# Nanobody design against an Arcobacteraceae DNA-binding protein

Target sequence: MSLVDISSINLIPKLVDEIKSLKSEVLELKQQLKPNYDLSKRAGVMKYLNISDSTVAKYIKEGTFKQGYHYYRELKGSKSIIRFVSGAIEEFKNQRMRK

Starting nanobody, numbered sequentially along the chain: QVQLQESGGGLVQAGGSLRLSCAASGTISSIAYMGWYRQAPGKERELVAGINSAGNAIYADSVKSRFTISRDNAKNTVYLQMNSLKPEDTAVYYCAAILSSDLDRFYWGQGTQVTVSS

Structure prediction before any mutation:
């Protein structure tokens, strides 16, 4: 014989508390995420990768950053500017971190 | 979600011409960049030509003066006019795009084969 759900009823408040605790932990972890930099722009890439402007220029010149993968060029007015592709920049950082 | 569909590839004799088209469809915001890339067997994918939303184009040196990229912003379509084709232009040609609202990746088409016979 059992009062089939009496012990289960006692567990409901405990499960609710655990769900609240887990939700709080998830929110805490989300708040620990660093601010996103604008990785479409050179300055954002510099901050995200913690590299100098001259290092960005070097990576472009030597082909470490490839046109059509890490960046593309466009004209804005009469000036050629470089736009970075955020997913490729993130991939680049992650590959360096795997060492 | 964006889909790119290439068309216009095929077999052509050296010295001939082809015009490739690439239409973007799906949930499209504005497109910041469209371009053509190609990959021959055993080689890496390489830039052929790119064009921004204002219509300003860049070209690989190997195709300058022979190829012309253009785009129709109202149709979200990019074109590649290929003249004076050479056997070394034989490759799968891929369309690529960067959305203004989603700068984190290139979107790619499935490719169209271009074969130039001598």
């Amino acid at each position: 014989m059992s009062l089939v759900d009496i012990s289960s009823i006692n567990l409901i408040p405990k499960l609710v508390d655990e769900i609240k605790s887990l939700k709080s932990e998830v929110l805490e972890l989300k708040q620990q995420l660093k601010p996103n930099y604008d990785l479409s722009k050179r300055a954002g890439v510099m901050k995200y990768l913690n590299i100098s402007d001259s290092t960005v220029a070097k990576y472009i010149k030597e082909g470490t950053f490839k046109q059509g993968y890490h960046y593309y060029r466009e004209l804005k007015g009469s000036k050629s500017i470089i736009r970075f592709v955020s997913g490729a920049i993130e991939e680049f950082k992650n590959q360096r971190m795997r060492k | 979600q964006v889909q790119l569909q290439e068309s216009g590839g095929g077999l052509v004799q050296a010295g001939g011409s082809l015009r490739l088209s690439c239409a973007a469809s799906g949930t499209i915001s504005s497109i910041a960049y469209m371009g053509w890339y190609r990959q021959a067997p055993g080689k890496e994918r390489e830039l052929v030509a790119g064009i921004n939303s204002a219509g300003n184009a860049i070209y690989a040196d190997s195709v300058k003066s022979r190829f012309t990229i253009s785009r129709d912003n109202a149709k979200n379509t990019v074109y590649l006019q290929m003249n004076s084709l050479k056997p070394e232009d034989t490759a799968v040609y891929y369309c690529a795009a960067i959305l203004s609202s989603d700068l984190d990746r290139f979107y790619w088409g499935q490719g169209t084969q271009v074969t130039v016979s001598s």

All structures and binding changes described here are computational predictions, not experimental observations.

## The three CDR loops

With p.Asp104Gln + p.Arg105Phe in the nanobody's CDR3, predicted binding is essentially unchanged. Two charged side chains become neutral, but neither the starting design nor this mutant settles into a reliable position on the target, so there are no contacts to compare. The starting design remains the parent.

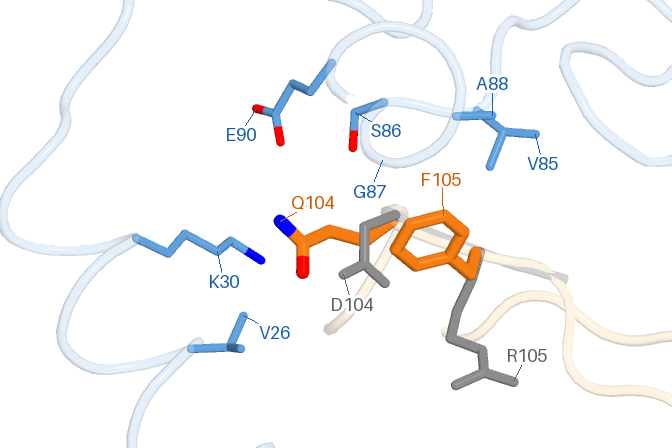
The p.Asp104Gln + p.Arg105Phe site near target Val85, Ser86 and Gly87, with the parent laid onto the mutant's pose, old side chains in gray, new ones in orange and target residues in blue. Throughout, dashed lines are the polar contacts of just the one model drawn; the discussion ignores those that don't recur across predictions.

The CDR2 mutant p.Asn56Leu is expected to be a weaker binder. It trades a polar amide for a hydrophobic side chain, but with both placements uncertain, no contact explains the decline. Asn56 stays.

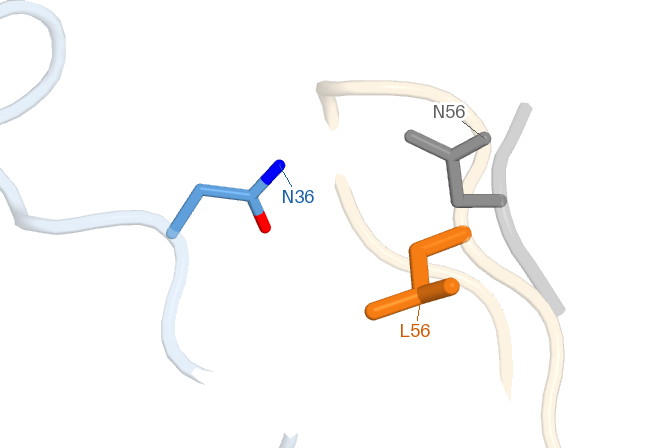
The p.Asn56Leu site beside target Asn36, with the parent laid onto the mutant's pose.

For p.Tyr33His + p.Ile98Val, in CDR1 and CDR3, the predicted effect is strongly positive. The nanobody now has a well-defined placement, in which His33 and Val98 both rest against Tyr72 on a target strand. Each is smaller than the residue it replaces, so the pair may leave room for that aromatic ring, though neither can be credited separately. This mutant becomes the parent.

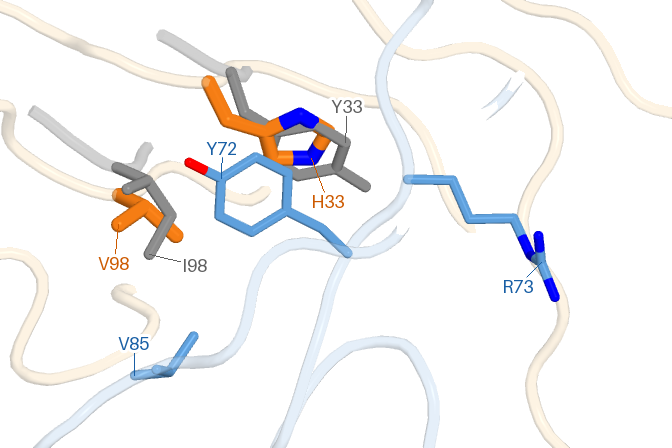
The p.Tyr33His + p.Ile98Val substitutions with target Tyr72, Arg73 and Val85.

## CDR2 and CDR3 along the target's strands, loops and helix

Predicted binding is much weaker with p.Asn56Val + p.Asp104Asn. In the parent, Asn56 grazes target Leu75, while Asp104 forms a backbone-to-backbone hydrogen bond with Gly87 in a target helix. The mutant cannot be placed reliably. Asparagine has the same backbone groups as aspartate, so the lost charge or the branched valine could be responsible. Both substitutions are dropped.

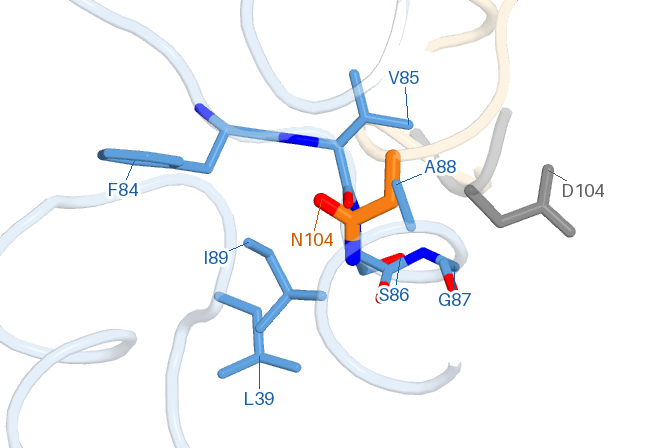
The p.Asp104Asn substitution near target Val85, Ser86 and Gly87, with the mutant laid onto the parent's pose.

The pair p.Asn52Tyr + p.Asp104Glu has a large negative predicted effect. The parent's Asn52, in CDR2, lies at the edge of contact with target Glu74 and Leu75, and its Asp104 bonds to the Gly87 backbone, but the mutant has no dependable position. A bulky tyrosine might crowd the strand, although the longer acid at 104 could also contribute. The parent is kept.

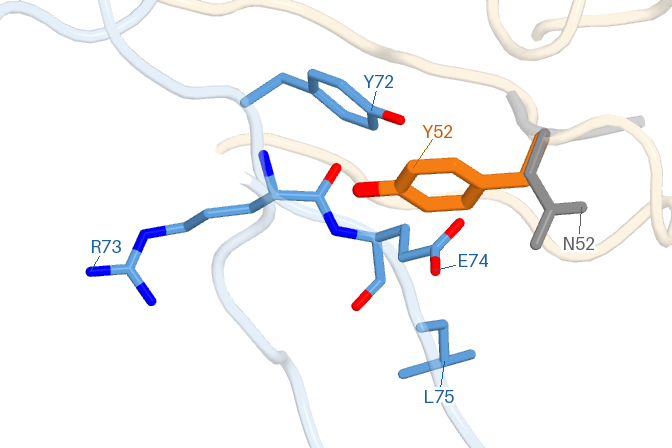
The p.Asn52Tyr substitution near target Glu74 and Leu75, with the mutant laid onto the parent's pose.

The CDR3 mutant p.Phe106Trp is expected to be a far weaker binder. Phe106 nestles among target Gly68, Tyr69, Tyr71, Tyr72 and Val85, a largely aromatic and nonpolar patch. With tryptophan, the binding geometry becomes uncertain, suggesting that the site cannot accommodate the larger double ring. Phe106 is retained.

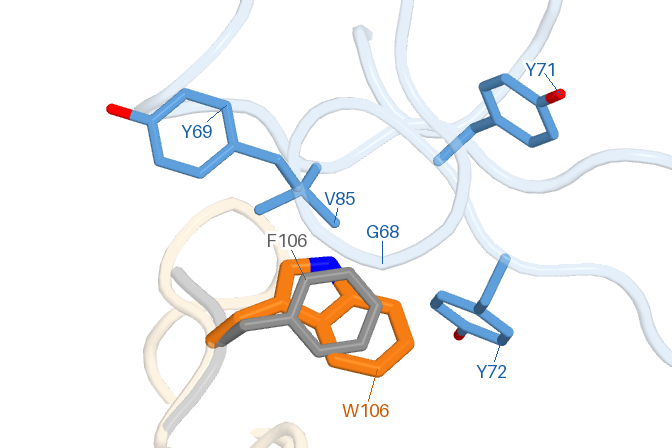
The p.Phe106Trp substitution among target Gly68, Tyr69, Tyr71, Tyr72 and Val85, with the mutant laid onto the parent's pose.

Combining p.Asp102Glu + p.Arg105Tyr in CDR3 makes predicted binding much weaker. Asp102 only brushes target Ser86 in the parent, as Arg105 does Val85, yet the mutant loses its defined placement. Such marginal contacts do not explain so large a change, and the pair is not adopted.

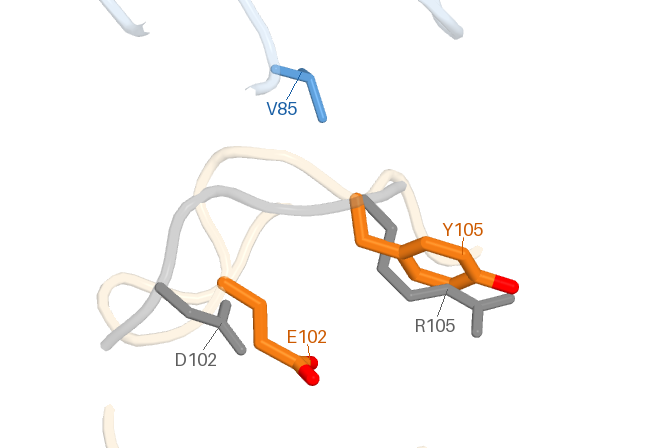
The p.Asp102Glu + p.Arg105Tyr mutant laid onto the parent's pose, with target Val85.

For p.Ile58Leu + p.Asp104Leu, the predicted effect is sharply negative. In the parent, CDR2 residue Ile58 lightly touches target Arg73 and Ser80, and Asp104 holds its backbone bond to Gly87. The mutant's position is unresolved. Either the shifted branching at 58 or the replacement of an acid by a hydrophobic group at 104 may be at fault, and neither is kept.

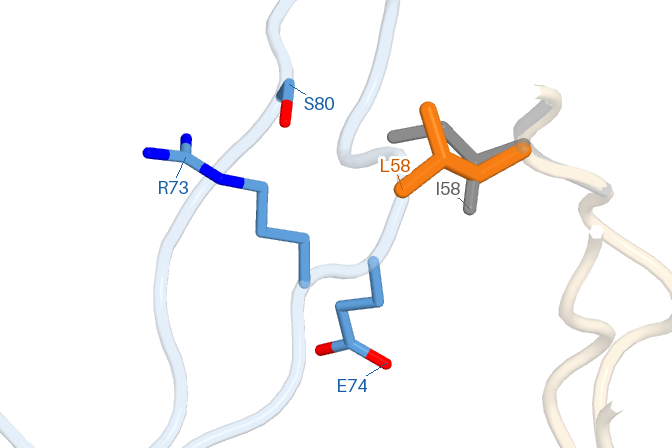
The p.Ile58Leu substitution near target Arg73, Glu74 and Ser80, with the mutant laid onto the parent's pose.

On its own, p.Arg105Tyr gives stronger predicted binding. Where arginine merely grazed target Val85, tyrosine lies against Gly87, whose lack of a side chain plausibly lets a flat ring come close. Nanobody Leu103 also gains contact with Gly87 and Glu90, and Asp104 adds a backbone hydrogen bond to Ser86. Meanwhile, framework Tyr37 leaves target Gln67 and Gly68, and framework Leu47 leaves Gln67.

The interface thus appears to shift toward the helix, and this mutant becomes the parent. The comparison also implicates p.Asp102Glu in the earlier loss, at least alongside Tyr105.

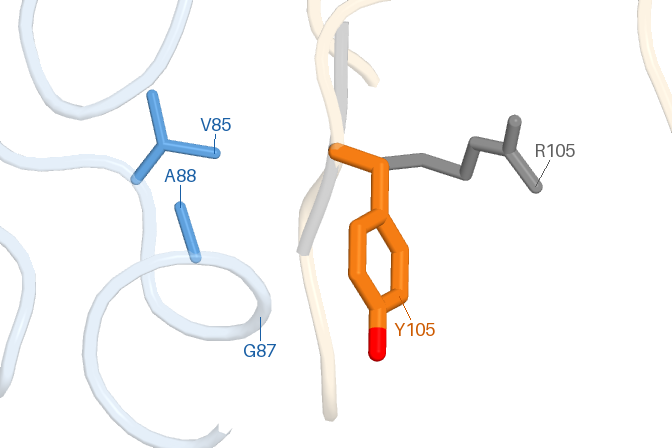
The p.Arg105Tyr substitution with target Val85, Gly87 and Ala88.

With p.Asp104Tyr, the nanobody is expected to be a weaker binder. Tyr104 keeps the backbone bond to target Gly87 and leans on that residue, but the bond to Ser86 disappears, as do the contacts of nanobody Leu103 with Gly87 and Glu90. Framework Tyr37 and Leu47 return to target Gly68 and Gln67, respectively, and nanobody Asn52 gains a hydrogen bond to Glu74. These additions apparently do not make up for the looser hold on the helix, so Asp104 stays.

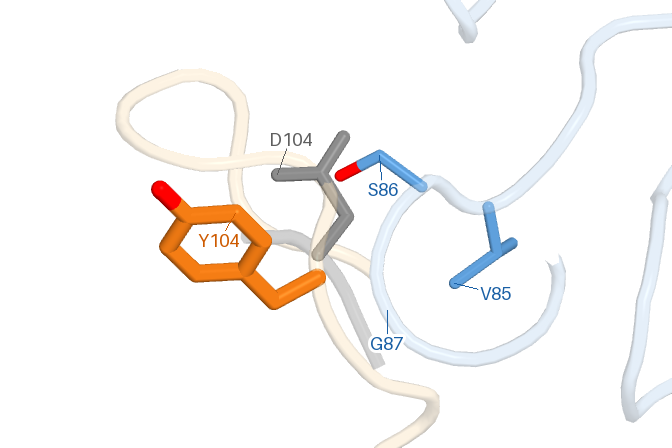
The p.Asp104Tyr substitution with target Val85, Ser86 and Gly87.

The predicted effect of p.Asn56Thr is positive. Both side chains make only glancing contact with target Leu75, so the contacts offer no clear explanation. Threonine may suit this edge by presenting a methyl group to the leucine while remaining small and polar. Thr56 is carried forward.

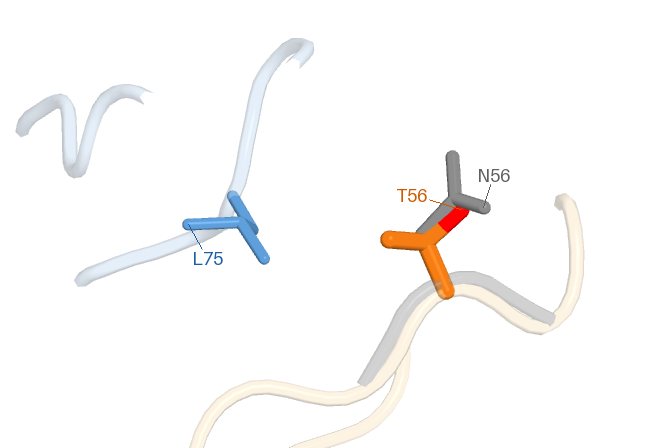
The p.Asn56Thr substitution beside target Leu75.

Predicted binding is stronger with p.Ala57Thr + p.Asp104Glu. CDR2 residue 57 skims target Leu75 before and after, and Glu104 preserves the backbone hydrogen bonds to Ser86 and Gly87. These unchanged contacts do not reveal which substitution helps. Glutamate is evidently acceptable here, which casts suspicion on Tyr52 in the earlier pairing, although that parent was different. The mutant becomes the parent.

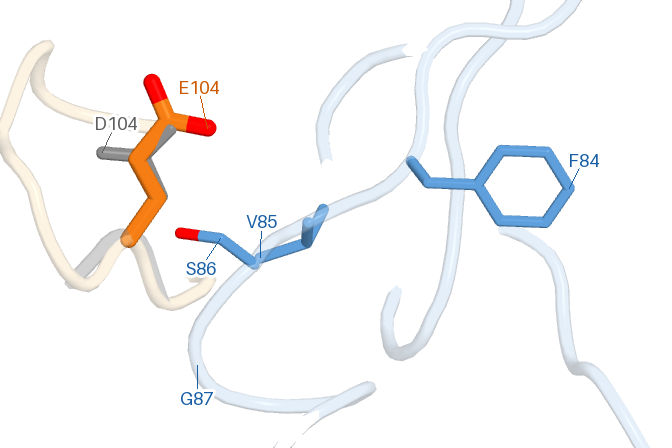
The p.Asp104Glu substitution with target Phe84, Val85, Ser86 and Gly87.

## CDR3 residues 103 to 106

The substitution p.Phe106Asn leaves predicted binding far weaker. In the parent, the phenyl ring sits against target Gly68, Tyr69, Tyr72 and Val85, whereas the mutant has no trustworthy placement. A short polar amide probably cannot fill this nonpolar site. The parent is unchanged.

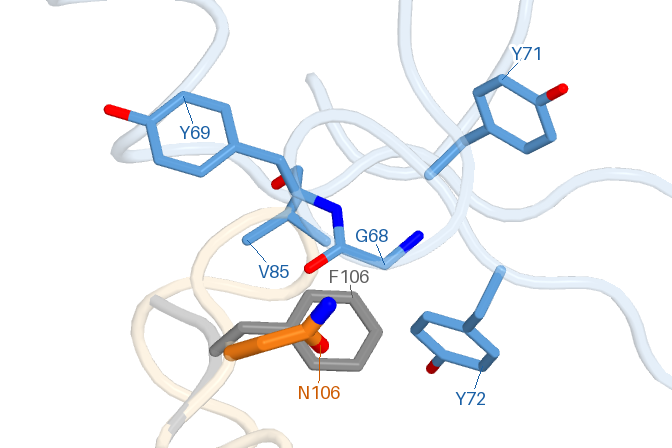
The p.Phe106Asn substitution among target Gly68, Tyr69, Tyr71, Tyr72 and Val85, with the mutant laid onto the parent's pose.

The mutant p.Leu103Gly + p.Glu104Leu is expected to be a much weaker binder. Leu103 rests on target Gly87 and Glu90, while glycine makes no consistent contact. Leu104 keeps the backbone bond to Gly87 but loses the one to Ser86, and framework Tyr37 regains target Gly68.

As with Tyr104, a poorer hold on the helix accompanies renewed framework contact. Lost packing, a more flexible loop and the missing charge could all contribute, and the pair is discarded.

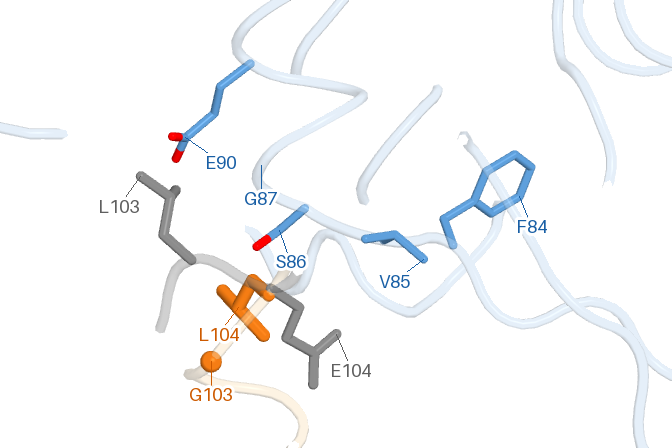
The p.Leu103Gly + p.Glu104Leu substitutions with target Ser86, Gly87 and Glu90.

For p.Tyr105Met, the predicted effect is strongly negative. The parent's tyrosine covers target Gly87, but with methionine the nanobody can no longer be positioned with confidence. Tyrosine outperforms both methionine and arginine, suggesting that a rigid ring suits this spot better than a flexible chain. Tyr105 is retained.

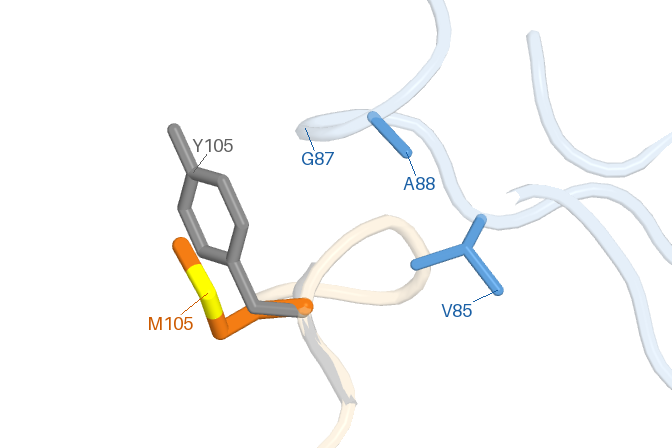
The p.Tyr105Met substitution near target Val85, Gly87 and Ala88, with the mutant laid onto the parent's pose.

With p.Phe106His, predicted binding is much weaker. The phenyl ring's contacts with target Gly68, Tyr69, Tyr72 and Val85 give way to an uncertain placement. Histidine is aromatic but smaller and more polar, so together with the tryptophan and asparagine mutants it suggests that both size and nonpolar character matter. Phe106 stays.

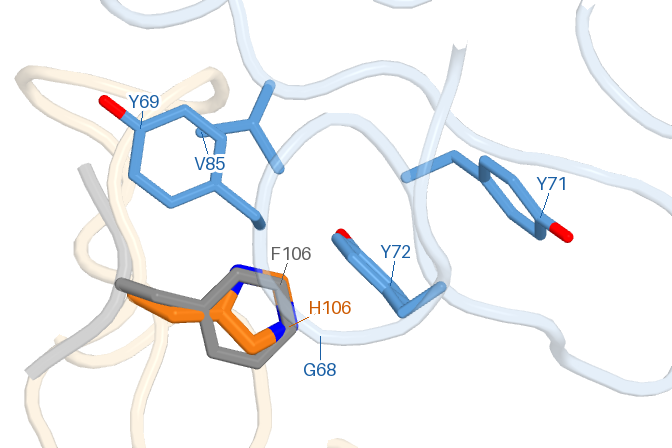
The p.Phe106His substitution among target Gly68, Tyr69, Tyr71, Tyr72 and Val85, with the mutant laid onto the parent's pose.

## The whole interface

The best design carries p.Tyr33His + p.Asn56Thr + p.Ala57Thr + p.Ile98Val + p.Asp104Glu + p.Arg105Tyr. It is expected to be a far stronger binder than the starting nanobody, and its interface is modelled with confidence.

Final sequence: QVQLQESGGGLVQAGGSLRLSCAASGTISSIAHMGWYRQAPGKERELVAGINSAGTTIYADSVKSRFTISRDNAKNTVYLQMNSLKPEDTAVYYCAAVLSSDLEYFYWGQGTQVTVSS

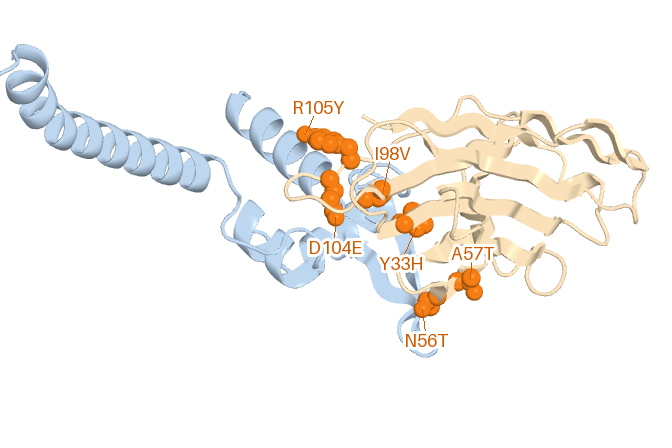
The final complex, with the target in pale blue, the nanobody in pale orange and side chains that differ from the start as orange spheres.

The predictions favor a close fit around target Tyr72. Nanobody His33 and Val98, a smaller pair than the original, both meet that ring, and Phe106 fills the patch it forms with Gly68, Tyr69 and Val85. Phenylalanine is preferred at 106 over the larger or more polar residues tried. Nearby, framework Trp108 touches target Gly68 and hydrogen-bonds to its backbone.

At the target helix, the predictions favor leucine at nanobody position 103 against Gly87 and Glu90, and tyrosine at 105 over Gly87. Backbone hydrogen bonds link nanobody Asp102 to Ser86, and residue 104 to both Ser86 and Gly87. Aspartate or glutamate at 104 is compatible with both of its bonds, although no salt bridge appears.

Along the target strand, the predictions favor modest side chains in CDR2. In the final model Thr56 rests on target Leu75, and Ile58 on Arg73, Glu74 and Leu75. Thr57 is accepted, but its own contribution is unknown.

The predictions argue against replacing Phe106, putting a flexible chain at 105 or tyrosine at 104, and lengthening Asp102 to glutamate alongside Tyr105. Tyrosine at 52, valine at 56, leucine at 58, glycine at 103 and asparagine or leucine at 104 are also suspect, though each is tested only in a pair. More generally, the predictions disfavor gaining framework contacts near target Gln67 and Gly68 at the expense of CDR3's hold on the helix.